Designing a nanobody against a polyketide cyclase

A protein surface built largely from β-strands poses an awkward chemical problem. On this polyketide cyclase from Pseudomonadota, valines, alanines and serines lie among arginines, so a binder must cover small side chains closely without leaving charged groups stripped of water and unpaired. Every structure here was modeled, and each effect on binding should be read as a prediction drawn from those models.

Target sequence: MSQRRITLVMPASAAQTFEAFHNHSVRMQWDTLLSRAGVEGGGSHPYKNAITFNQGRGWKRYFAMRTRFVNYVPAKVAAAVLVEPAGWFDGWSASMRHRDLDNATSELIYTFNVRLRPRWLGWLLDPLANRLFEHETRQRFAAMAEYLRRHPINSHEKSPDL

Starting nanobody: EVQLQASGGGLVQPGGSLRLSCAASGILSRNTILSWYRQAPGKQREVVATIVGDVFTFYQDSVEGRFTISRDMAKNTVYLQMNSLKPEDTAVYFCNAKSVRPPDVEYWGQGTQVTVSS

Residues are numbered sequentially along each chain, not by an antibody scheme. At the start, the nanobody's CDR2 loop lay against the target's strands around Ala79 and Ser95, CDR1 touched Val70 and Val81, and CDR3 reached Arg68 and Val83. The framework's Asp61 and Glu64 formed salt bridges with the target's Arg97, and Glu64 also with Arg5. Each variant was compared with the reference, the best design up to that point.

1. F56S and F58Y, both in CDR2, were together predicted to be harmful. Phe56 had covered the target's Gln3, Ser93 to Ser95, Thr111 and Phe112, whereas serine offered only a hydrogen bond to Ser93. Tyr58 kept the old ring's contacts and added Ala94, but the binder's Thr57 lost its backbone hydrogen bond to Gln3. Lost packing at position 56 was the likelier cause, although the mutations were not separated.

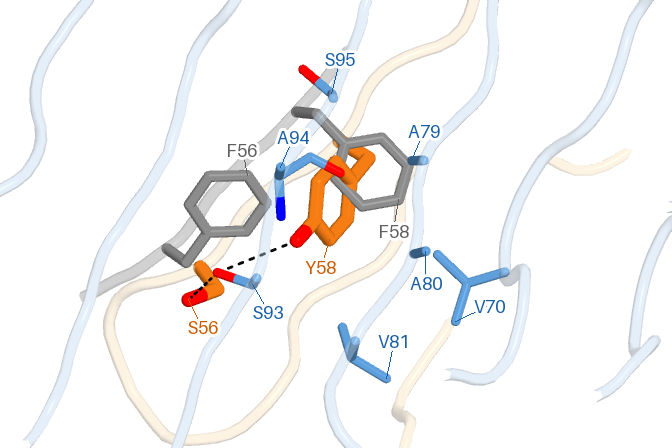
F56S and F58Y beside target Val70, Ala79 and Ser93 to Ser95, with old side chains gray, new ones orange and target residues blue. Dashes in these pictures mark polar contacts in a single prediction; the discussion ignores those that don't recur across predictions.

2. F58E in CDR2, with P103L and E106Q in CDR3, was predicted to be harmless. The pose shifted, and Glu58 exchanged packing on the target's Val70, Ala79 and Ser95 for a hydrogen bond to Asn71. Leu103 gained contact with Arg68, while position 106 stayed free of steady contacts. Gains may have offset losses, and the starting design remained the reference.

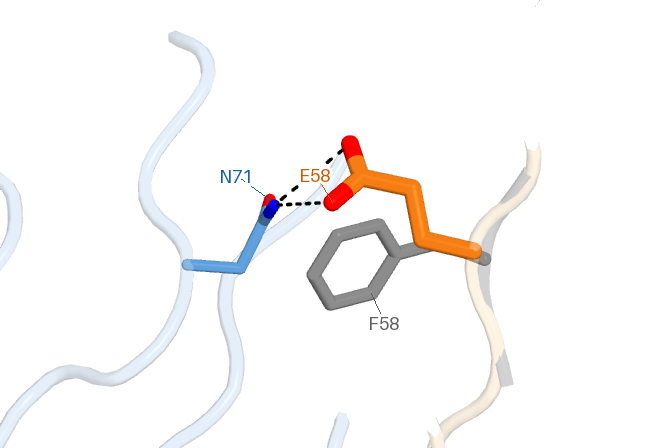
F58E near target Asn71, with the old binder laid onto the new pose.

3. The CDR2 mutation V55I made no appreciable predicted difference. Valine had rested on the target's Ser2, and the larger isoleucine only grazed Ser2, Gln3 and Asn113. The extra carbon apparently found no pocket on this polar edge.

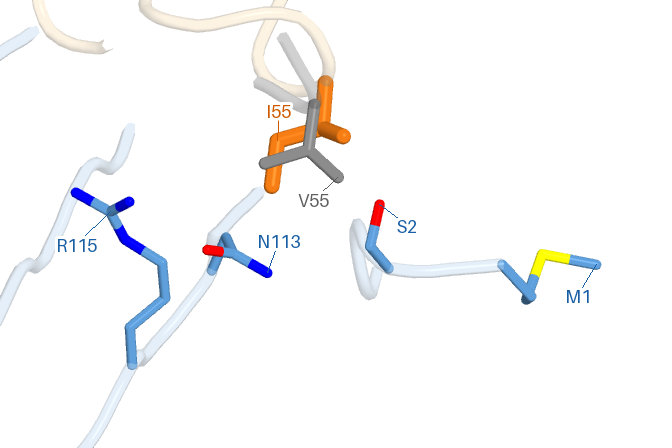
V55I near target Met1, Ser2, Asn113 and Arg115.

4. Two conservative CDR3 mutations, V100I and D104E, were predicted to be harmless. Ile100 retained the backbone hydrogen bond to the target's Arg68 and the packing on Val83, though not on Val81. Glu104 preserved the salt bridge to Arg68, whose flexible side chain could presumably accommodate either length of acid.

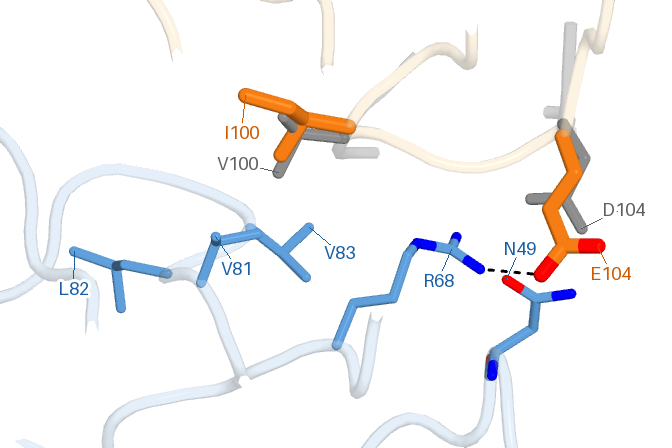
V100I and D104E beside target Arg68, Val81 and Val83.

5. R30S, in CDR1, was predicted to be neutral. Arginine had formed a salt bridge with the target's Asp90 but also lay near the like charges of Arg115 and Arg119. Serine made no steady contact, so the attraction and repulsion it removed may have roughly canceled.

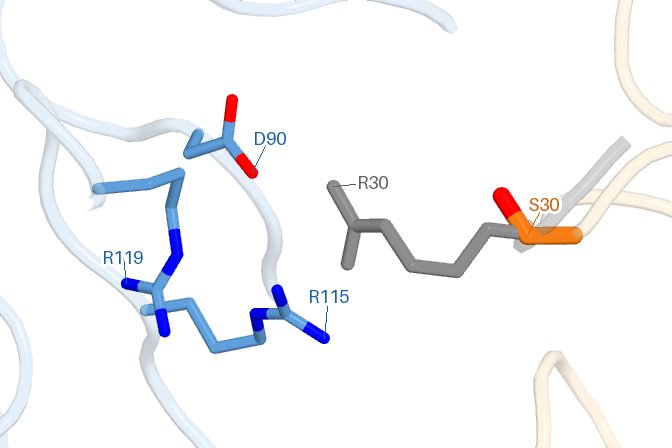
R30S near target Asp90, Arg115 and Arg119.

6. The CDR3 mutation R101D was predicted to be very harmful. Arg101 had packed on the target's Val83, and with aspartate the complex could no longer be modeled with confidence. A short acid cannot mimic arginine's long aliphatic stem and might be repelled by the target's neighboring Glu84, but without a reliable structure this remained conjecture.

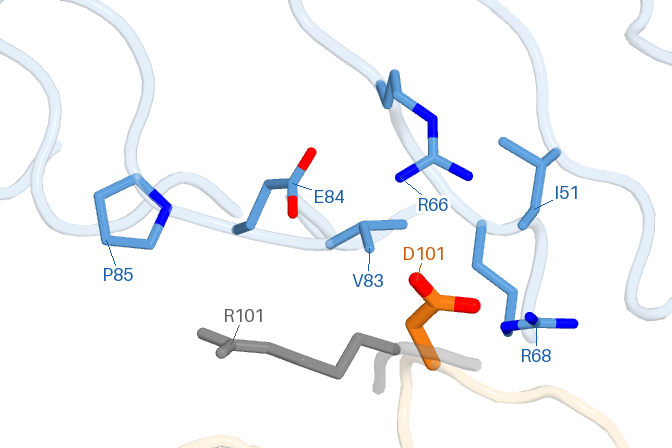
R101D near target Arg66, Arg68, Val83 and Glu84.

7. With R30L in CDR1, predicted binding was essentially unchanged. Like serine, leucine gave up both the bridge to the target's Asp90 and the proximity of like charges, and it found nothing steady to pack against. That salt bridge again appeared dispensable.

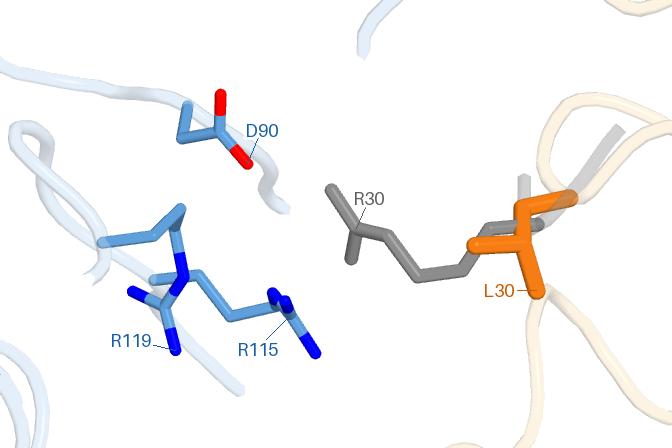
R30L near target Asp90, Arg115 and Arg119.

8. V55N and F58I in CDR2, combined with V100W in CDR3, were predicted to be harmless. Asn55 traded packing on the target's Ser2 for a hydrogen bond to the Met1 backbone, and Ile58 held Ala79 and Ser95 but lost Val70. Trp100 kept valine's contacts and added a hydrogen bond to the Leu82 backbone. The new polar bonds brought no net gain, perhaps because they replaced bonds to water.

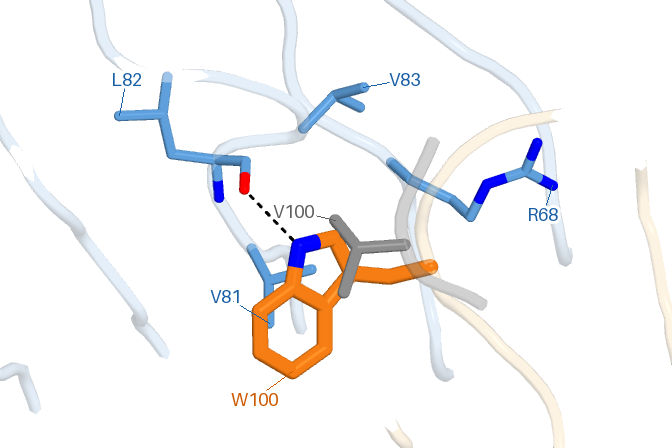
V100W beside target Arg68, Val81, Leu82 and Val83.

9. The combination of R30H and I33D in CDR1 with T57A in CDR2 was predicted to be severely harmful. No dependable binding arrangement emerged. Position 30 had already tolerated substitution, and Thr57 had bonded to the target's Gln3 through backbone atoms, which alanine retains. Suspicion therefore fell on I33D, which put a charge where isoleucine had covered the target's hydrophobic Val70 and Val81, though it was never tested alone.

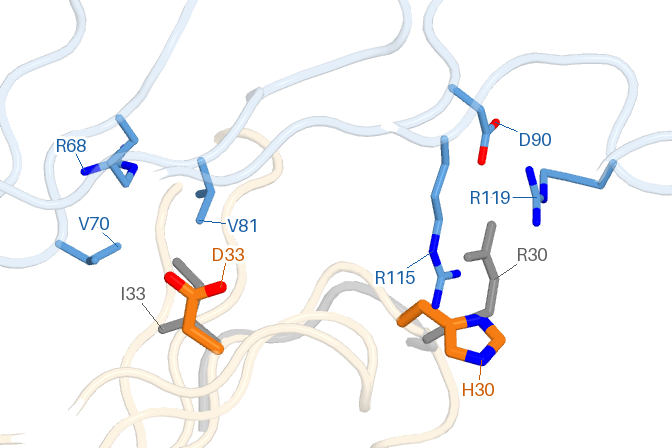
R30H and I33D near target Val70, Val81, Asp90 and Arg115, with the variant laid onto the earlier design's pose.

10. V52L and V55D, both in CDR2, had a neutral predicted effect. Leucine packed on the target's Val81 as valine had, while Asp55 left Ser2 and only brushed Met1 and Gln3. The binder's Phe56 lost contact with Ser95. Position 55 had now accepted hydrophobic, polar and acidic residues, suggesting that it contributed little.

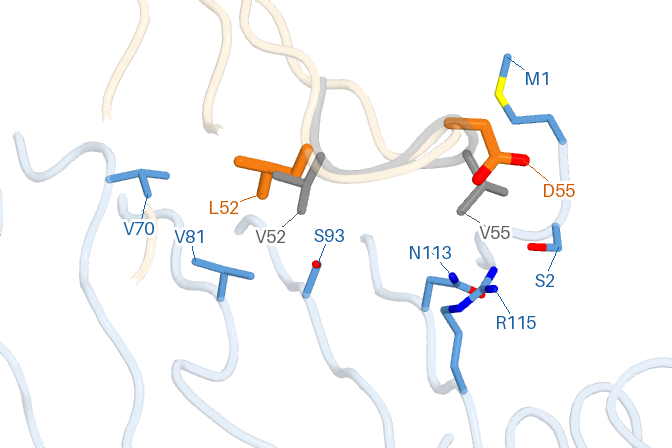
V52L and V55D near target Met1, Ser2, Val81 and Ser93.

11. I33V in CDR1 and K98R in CDR3 were jointly predicted to be helpful. Val33 kept the target's Val70 but released Val81. Arg98, like lysine, hydrogen-bonded to Asn49 and sat near the positive Arg68. Its guanidinium group may have offered better bonding geometry, but the contacts did not explain the gain or assign it to either mutation. This variant became the reference.

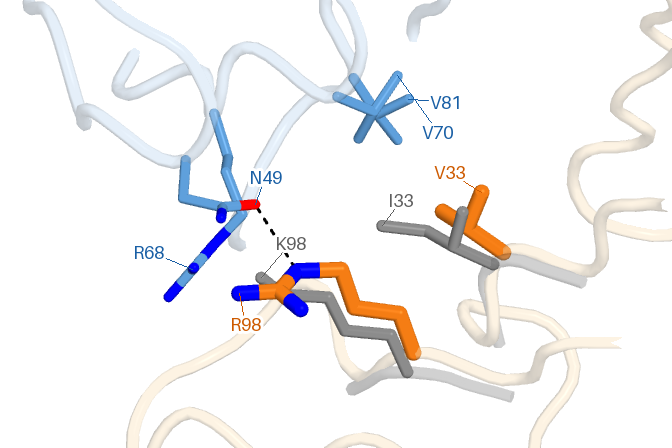
I33V and K98R beside target Asn49, Arg68, Val70 and Val81.

12. R30H in CDR1, together with T57N and Y59H in CDR2, was predicted to be harmless. Arg30 in the reference had lain near the like charge of the target's Arg115, whereas histidine packed on that residue and hydrogen-bonded to it. Asn57 kept the backbone bond to Gln3, and His59, like tyrosine, scarcely reached Arg97. Even an attractive-looking contact at position 30 brought no overall benefit in this combination.

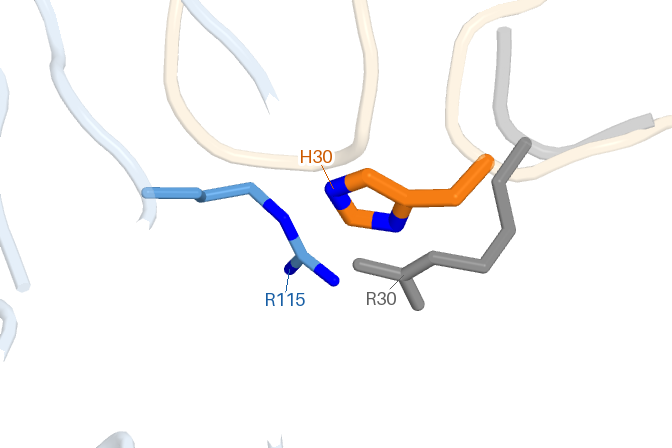
R30H beside target Arg115.

13. On its own, the CDR2 mutation V52L was predicted to be harmful. Leucine still packed on the target's Val81, but the binder's Phe56 lost Asn113 while Phe58 gained Asn71. The added bulk may have nudged the loop. Because V52L had been tolerated alongside V55D in the starting design, its cost seemed to depend on the surrounding sequence.

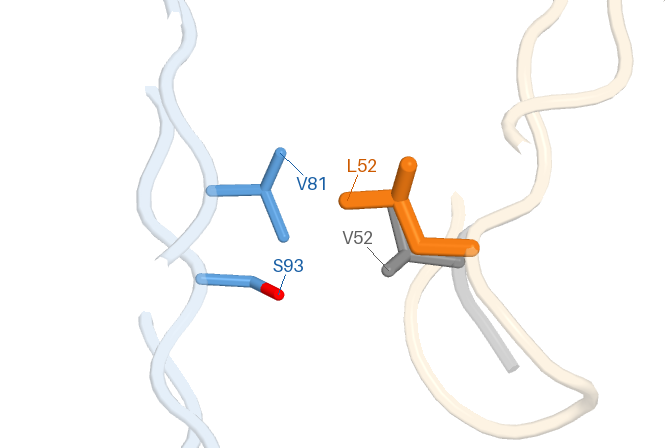
V52L beside target Val81 and Ser93.

14. The adjacent CDR3 mutations S99E and V100W were predicted to be strongly harmful. Serine had grazed the target's Arg68, and glutamate found no steady partner. Trp100 lay on Arg68 and Val70, losing the backbone hydrogen bond and the packing on Val81 and Val83. The binder's Arg101 and Pro102 also let go of Val83 and Ile51, respectively. Tryptophan had been tolerated in variant 8, so the disruption probably reflected its new neighbors as well as its size.

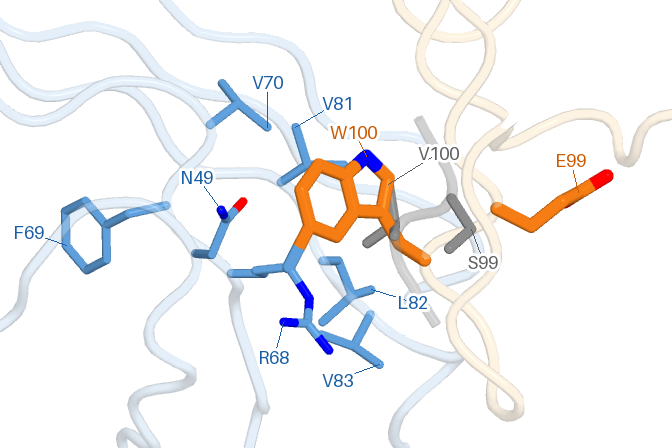
S99E and V100W near target Arg68, Val70, Val81 and Val83.

15. F56H, a single CDR2 mutation, was predicted to be helpful. Phenylalanine had spread over the target's Gln3, Ser93, Ala94 and Thr111 to Asn113. Histidine packed on Ser93 to Ser95 and Thr111 and hydrogen-bonded to both serines, suggesting that a polar ring suited this hydroxyl-rich patch. The pose also shifted: the binder's Asn31 gained Val81 and Val52 moved from Val81 to Val70, while hydrogen bonds from Tyr37 to Lys48 and Thr57 to Gln3 disappeared. The reference now carried His56, Val33 and Arg98.

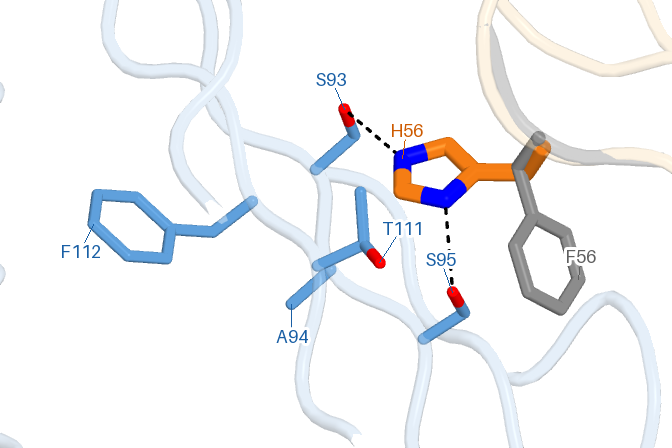
F56H beside target Ser93 to Ser95 and Thr111, with the old binder laid onto the new pose.

16. Pairing R30Y in CDR1 with V52G in CDR2 was predicted to be very harmful. Tyr30 kept arginine's packing on the target's Arg115 and added Gly91. Glycine gave up valine's contact with Val70 and hardly reached Val81 or Ser93. The pose shifted, and the binder's Phe58 lost Val77 and Arg97. Given the earlier tolerance at position 30, removing a hydrophobic support from CDR2 was the more plausible cause.

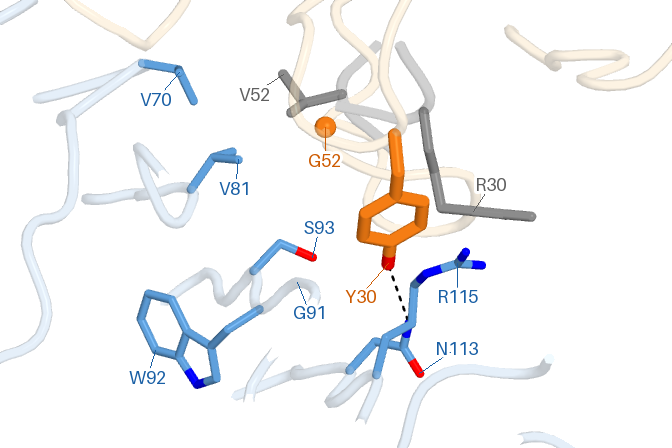
R30Y and V52G near target Val70, Val81, Gly91 and Arg115.

17. N31S, H56G and D104F, one in each CDR, were predicted to be harmful as a set. Ser31 lost the target's Val81, Gly56 surrendered histidine's packing and both serine hydrogen bonds, and Phe104 replaced the Arg68 salt bridge with packing on Ile51 and Arg68. New contacts with Lys48 and Asn71 in a shifted pose evidently did not compensate. No single mutation could be blamed, though a very small residue at position 56 had again accompanied a loss.

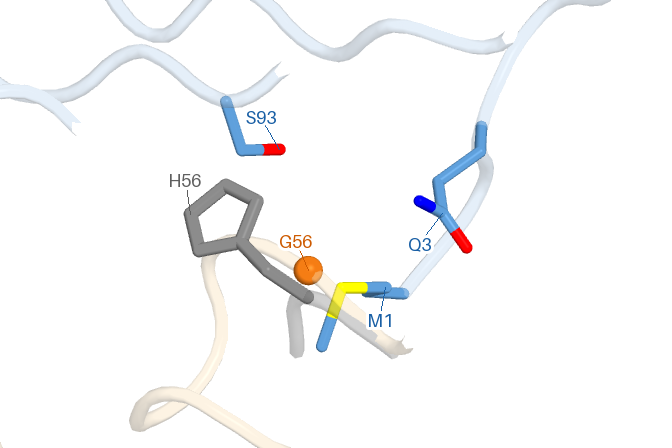
H56G near target Met1, Gln3 and Ser93, with the old binder laid onto the new pose.

18. H56L and T57L in CDR2, with S99D in CDR3, were predicted to be helpful. In a shifted pose, Leu56 left the serines and packed on the target's Gln3. Leu57 took over the vacated surface, covering Ala79 and Ser93 to Ser95, and its backbone bonded to Ser95 where threonine's had bonded to Arg97. Asp99 lost serine's slight touch on Arg68 and made no steady contact. The binder's Val33 and Val52 moved from Val70 to Val81, and Asn31 left Val81 to hydrogen-bond to Arg115. Leu57 offered a plausible explanation, but its effect was not isolated. All three mutations were retained.

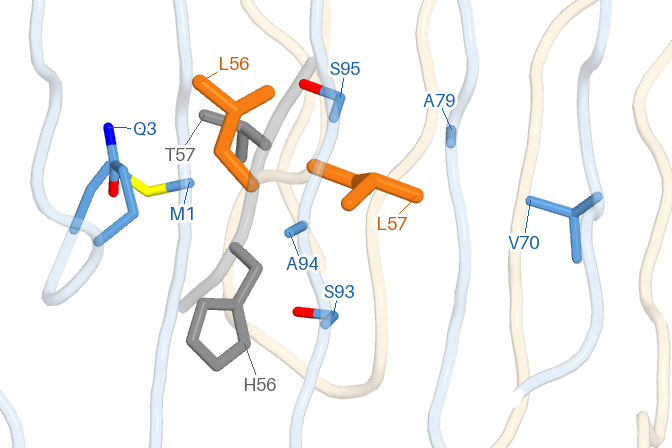
H56L and T57L beside target Gln3, Ala79 and Ser93 to Ser95, with the old binder laid onto the new pose.

Variant 18 was the best design overall, differing from the start by I33V, F56L, T57L, K98R and S99D. It was predicted to bind far better than the starting nanobody, and its interface was modeled with confidence.

Final nanobody: EVQLQASGGGLVQPGGSLRLSCAASGILSRNTVLSWYRQAPGKQREVVATIVGDVLLFYQDSVEGRFTISRDMAKNTVYLQMNSLKPEDTAVYFCNARDVRPPDVEYWGQGTQVTVSS

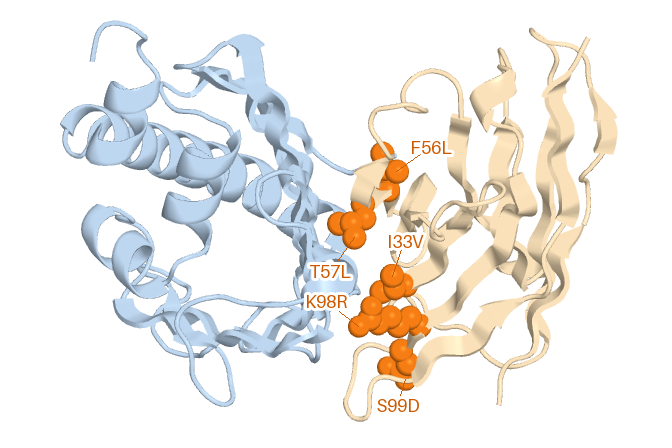
The final complex, with the target pale blue, the binder pale orange and side chains that differ from the start shown as orange spheres.

The predictions favored close coverage of the target's Ala79 and Ser93 to Ser95 by CDR2, supplied by a ring at binder position 56 or by leucine at 57, with Phe58 alongside. They favored compact hydrophobic residues at 33 and 52 against the target's Val70 and Val81. In CDR3, the preferred arrangement had Arg98 bonded to Asn49, the Val100 backbone and an acid at 104 engaging Arg68, and Arg101 resting on Val83. The framework acids at 61 and 64 paired with the target's arginines in both the first and final models, but were never varied. Binder positions 30 and 55 were comparatively permissive. The clearest substitution to avoid was aspartate at 101, followed by leucine at 52 in the later background. Evidence from combined mutations also argued against a charge at 33, glycine at 52, very small residues at 56, and glutamate at 99 together with tryptophan at 100.